A minibinder against a PemK/MazF family toxin

The starting design is a helical minibinder of 65 residues that lays its first two helices against the target, a PemK/MazF family toxin from a type II toxin-antitoxin system of Gammaproteobacteria. All structures and effects on binding described here are computed, not measured.

Target sequence: MPITIHPRPGQILKCDFSEGFKEPEIVKRRPVLVLASYDSRPGLVTVACLSTQEPNPPRDYHMVMQKGMLPQLGEFQKDTTWLKGDMVYTVGFHRLDRIRLGKKDPLTGKRVYFTQRLSRETMKSVYTCVLHGLKIGHISHHL

Starting binder sequence: MKRRRRKIRTHIDALMAALKFQGGSESLEKAMVREVRRQFRHQLRDDDDDEFRRLLRLLLRDRDQ

On the binder's first helix, Asp13 forms a salt bridge with target Arg41, and Phe21 nestles among target Arg120, Met123, Lys124 and Tyr127. On its second helix, Leu28 rests against target His142, and Glu35 hydrogen-bonds to target His138. Every substitution is made in the template, meaning the best binder so far.

What is the binding consequence of lysine 20 to glutamine with glutamine 65 to arginine?

Prediction: Essentially unaltered binding, so the template stays. Binder residue 20 still touches target Tyr38 but loses its hydrogen bond to the Ser37 backbone, which therefore seems dispensable. Neither residue at the binder's tip makes lasting contact.

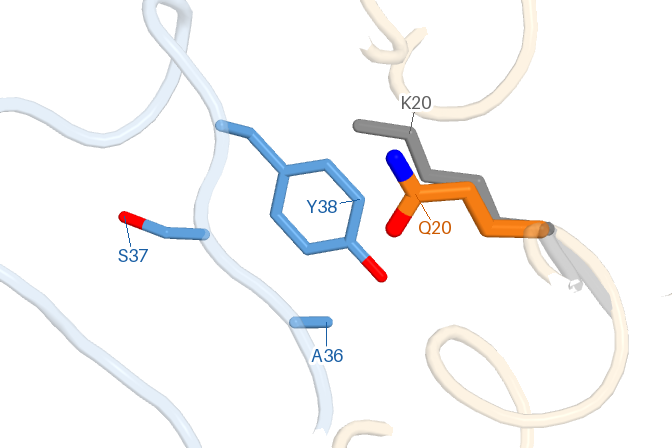
Lysine 20 (gray, old) to glutamine (orange, new), with target Ala36, Ser37 and Tyr38 in blue. In every panel, a dashed line is a polar contact in that particular model; only those that persist from model to model count as bonds in the text.

Is the binder improved by aspartate 13 to glutamate with alanine 14 to phenylalanine?

Prediction: It appears not; little changes, and neither is kept. Glu13 preserves the salt bridge to target Arg41. Phe14 reaches beyond target Leu134 to Leu35, Tyr127, Val130 and Leu131, but neighbouring binder residues lose contacts, perhaps offsetting the gain.

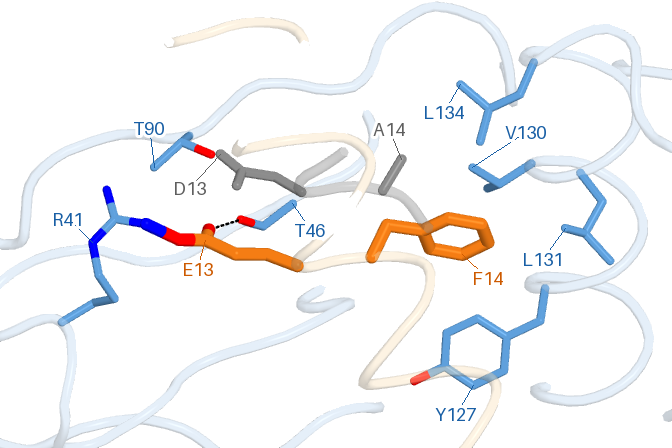
Aspartate 13 to glutamate and alanine 14 to phenylalanine, with target Arg41, Tyr127 and Leu134.

Does histidine 11 to valine with aspartate 64 to isoleucine improve, impair or maintain binding?

Prediction: It likely improves binding, and this mutant becomes the template. Val11 meets target Leu134 as histidine did, while binder residue 64 has no stable partner before or after. Binder Arg9 newly leans on target Arg41, and binder Thr10 on target Val88 and Tyr89, though some other contacts lapse. The first helix may sit better, but neither substitution can take sole credit.

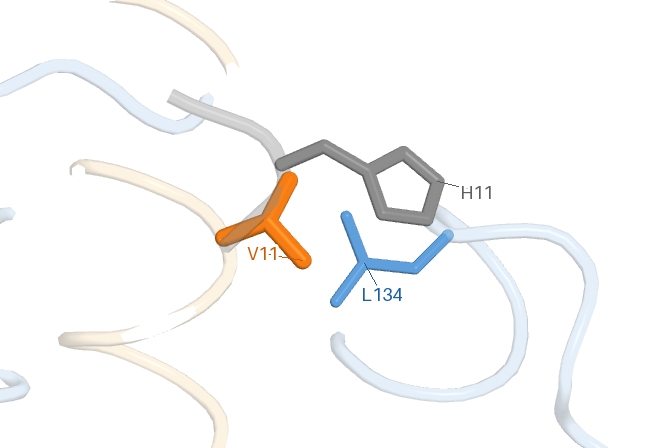
Histidine 11 to valine, beside target Leu134.

Would lysine 20 to methionine with alanine 31 to asparagine compromise the binder's hold?

Prediction: Yes, probably severely. In the template, Lys20 touches target Tyr38, and Ala31, on the second helix, touches target Ile139. The mutant cannot be placed reliably, so a poor match between polar asparagine and that isoleucine is only a guess.

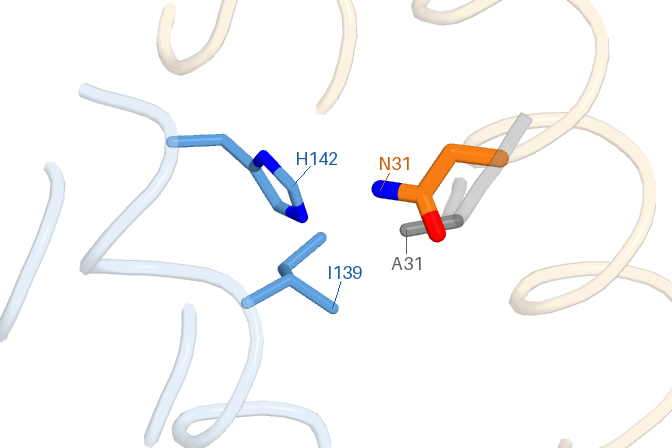
Alanine 31 to asparagine, with target Ile139 and His142.

What happens to binding with arginine 9 to leucine and glutamine 22 to histidine?

Prediction: Greatly reduced binding. Leu9 stays against target Arg41 and removes a clash of like charges, which should help. His22, however, hydrogen-bonds to the target backbone at Lys124 instead of His142, so losing the original link may be the greater cost.

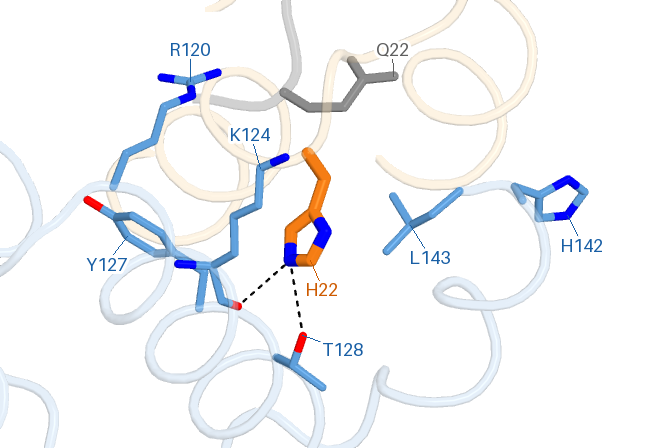
Glutamine 22 to histidine, with target Lys124, His142 and Leu143.

Does valine 11 to phenylalanine with aspartate 13 to alanine make a better binder?

Prediction: It appears not; binding worsens. Phe11 touches target Ile136 as well as Leu134, but Ala13 gives up the salt bridge to target Arg41 and only grazes Tyr38. The added hydrophobic contact apparently cannot replace the charge pair.

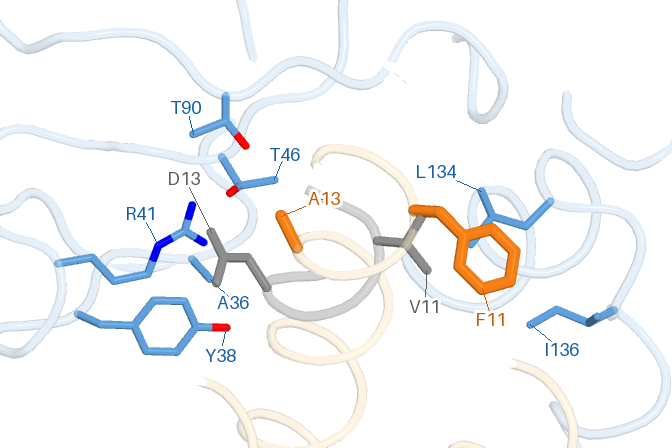
Valine 11 to phenylalanine and aspartate 13 to alanine, with target Tyr38, Arg41, Leu134 and Ile136.

Is binding improved, impaired or maintained by aspartate 13 to glutamate with alanine 31 to glycine?

Prediction: Likely greatly impaired, with no dependable bound arrangement. Glu13 retains the salt bridge to target Arg41 in an earlier mutant, so suspicion falls on Gly31. Glycine removes the methyl group facing target Ile139 and tends to destabilize helices.

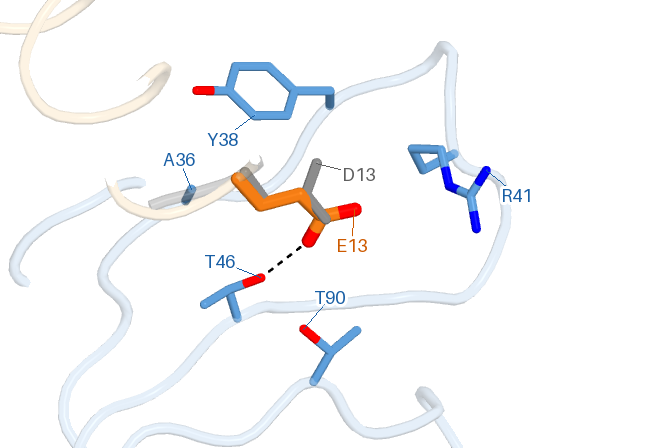
Aspartate 13 to glutamate, with target Tyr38, Arg41 and Thr46.

Would leucine 28 to lysine with alanine 31 to tyrosine loosen the binder's grip?

Prediction: Yes, likely by a great deal, and the binder's placement becomes uncertain. Template Leu28 and Ala31 lie against target His142 and Ile139 respectively. A charge and a bulky ring may fit poorly on this largely nonpolar face.

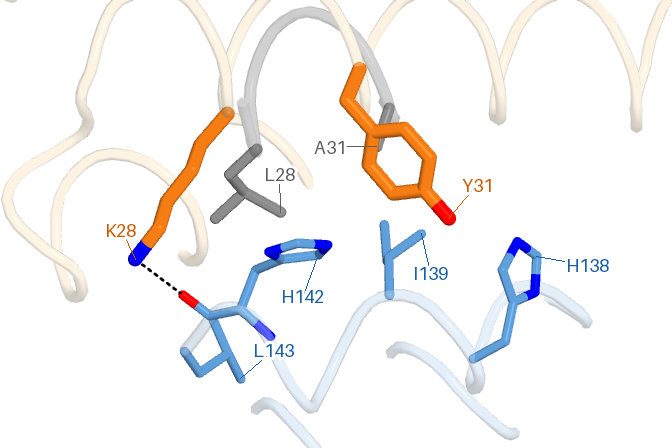
Leucine 28 to lysine and alanine 31 to tyrosine, with target Ile139 and His142.

How does binding respond to aspartate 13 to tyrosine with alanine 18 to glycine?

Prediction: Sharply reduced binding, with no trustworthy model of the complex. The binder loses both the charge that pairs with target Arg41 and the methyl group that meets target Tyr127. Either loss could be responsible.

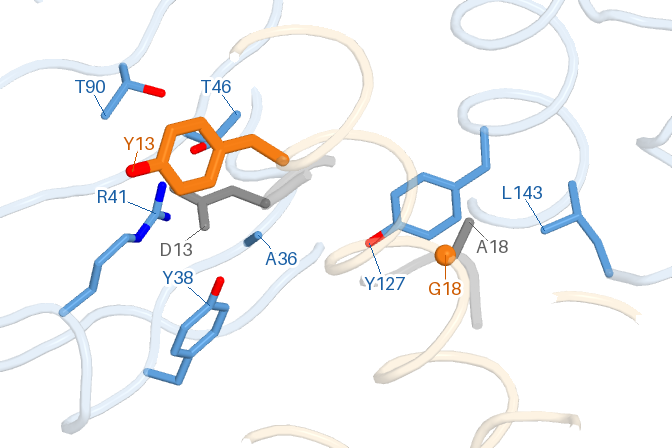
Aspartate 13 to tyrosine and alanine 18 to glycine, with target Tyr38, Arg41 and Tyr127.

Is the binder improved by phenylalanine 21 to valine with glutamate 35 to aspartate?

Prediction: It appears not; binding worsens greatly, and no clear docking emerges. Valine probably cannot fill the ring's space between target Arg120 and Tyr127, while the shorter aspartate may fall short of target Ile136 and His138.

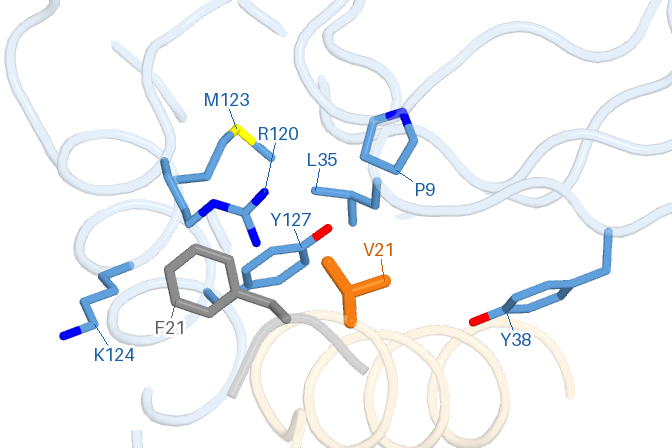
Phenylalanine 21 to valine, with target Arg120, Met123, Lys124 and Tyr127.

Does methionine 16 to alanine with serine 27 to glutamate improve, impair or maintain binding?

Prediction: It likely improves binding, and both substitutions join the template. Ala16 largely withdraws from target Tyr38, while binder Leu59, on the third helix, and Asp62 gain contact with that ring. The smaller side chain may make room for them. Glu27, like serine, only brushes target His142, though it could also contribute.

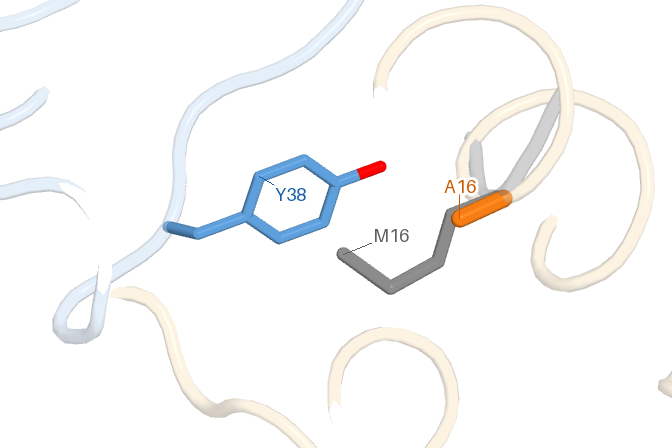
Methionine 16 to alanine, beside target Tyr38.

Would threonine 10 to isoleucine with leucine 28 to methionine compromise the hold?

Prediction: Yes, probably severely. Ile10 keeps target Val88 but loses Tyr89 and the hydrogen bond to Thr90. Met28 keeps target His142 but loses Ile139, and binder Gln22 no longer bonds to the His142 backbone. The damage could come from either site.

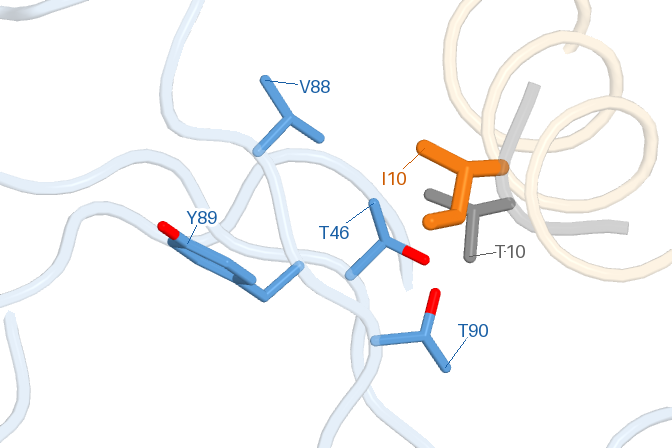
Threonine 10 to isoleucine, with target Val88, Tyr89 and Thr90.

What is the binding consequence of arginine 6 to tyrosine with leucine 28 to alanine?

Prediction: Greatly reduced binding. Tyr6, in the binder's opening loop, adds hydrogen bonds to the target backbone at Asp86 and Gly133. Yet Ala28 cannot reach target Ile139, and binder Gln22 again loses its bond to target His142, suggesting that leucine helps seat this region.

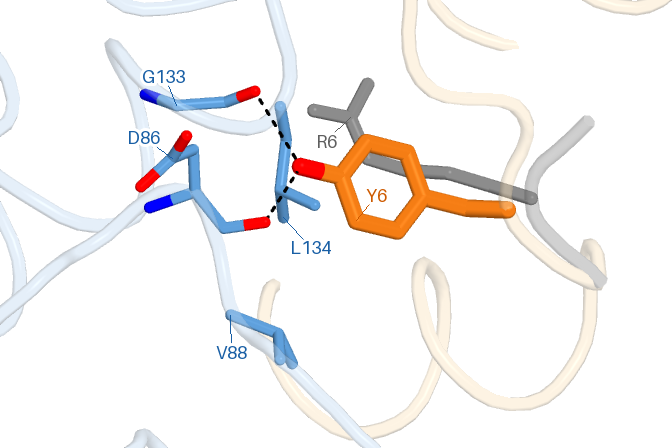
Arginine 6 to tyrosine, with target Asp86, Gly133 and Leu134.

Is the binder improved by alanine 31 to methionine with leucine 59 to arginine?

Prediction: It appears not; binding is about the same, and the template stands. Met31 touches target His142 as well as Ile139, so a larger side chain can fit here. Arg59 keeps target Tyr38 and hydrogen-bonds to Ser40, a gain perhaps cancelled by repulsion from target Arg41.

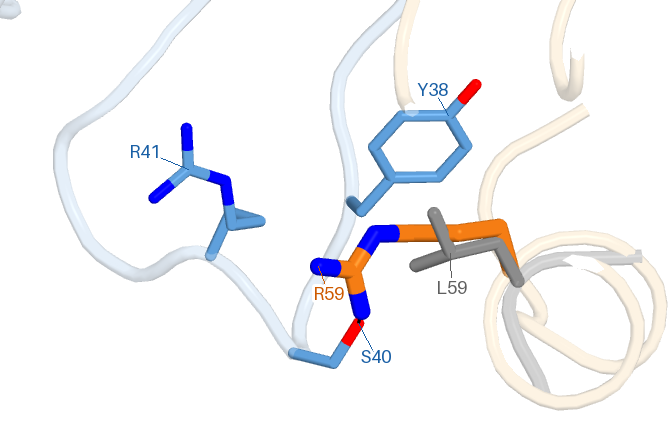
Leucine 59 to arginine, with target Tyr38, Ser40 and Arg41.

Is binding improved, impaired or maintained by phenylalanine 21 to glycine with arginine 63 to proline?

Prediction: Likely greatly impaired. Gly21 keeps none of the ring's contacts with the target helix, which is the probable cause. Pro63, in the binder's tail, settles against target Asp39 but apparently cannot compensate.

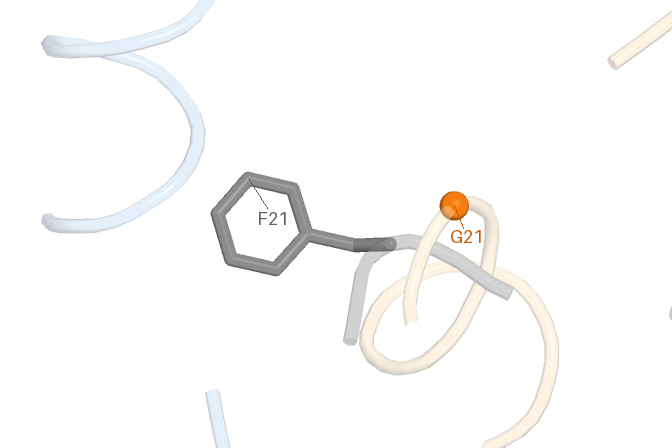
Phenylalanine 21 to glycine, with the old binder laid onto the new pose and no target residue near enough to draw.

Would arginine 6 to leucine with threonine 10 to leucine weaken the hold?

Prediction: Unlikely; the hold probably stays the same, and neither is adopted. Leu6 lets go of target Leu134. Leu10 loses the hydrogen bond to target Thr90 but, unlike isoleucine, keeps both Val88 and Tyr89, suggesting that packing matters more here.

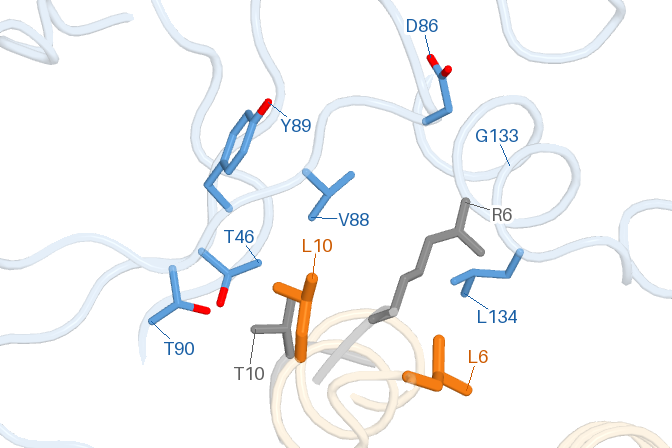
Arginine 6 to leucine and threonine 10 to leucine, with target Val88, Tyr89, Thr90 and Leu134.

The best design overall carries histidine 11 to valine, methionine 16 to alanine, serine 27 to glutamate and aspartate 64 to isoleucine. It is predicted to bind far better than the start, with a confidently modelled interface in which Ile64 now touches target His6 and Ser37.

Final binder sequence: MKRRRRKIRTVIDALAAALKFQGGSEELEKAMVREVRRQFRHQLRDDDDDEFRRLLRLLLRDRIQ

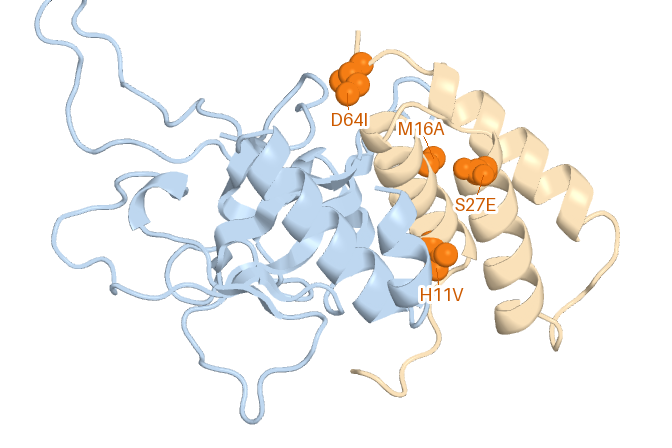
The final complex, with the target pale blue, the binder pale orange and the substituted side chains as orange spheres.

What does this target want from a binder?

Because substitutions come in pairs, each positional lesson is an inference. The predictions favor a large aromatic residue at binder position 21, against target Met123 and Tyr127, and an acidic one at 13, facing target Arg41. They favor leucine at 28, against target Ile139 and His142, and glutamine at 22, bonded to the His142 backbone. Valine suits binder position 11, beside target Leu134, and a small residue at 16 appears to leave target Tyr38 open to the binder's third helix and tail.

Binder position 10 seems to accept threonine or leucine, and 31 alanine or methionine. The predictions argue against shrinking binder Phe21, neutralizing Asp13, replacing Leu28, putting glycine on the helical contact faces, or placing asparagine or tyrosine at 31. Extra contacts elsewhere do not appear to make up for a lost anchor.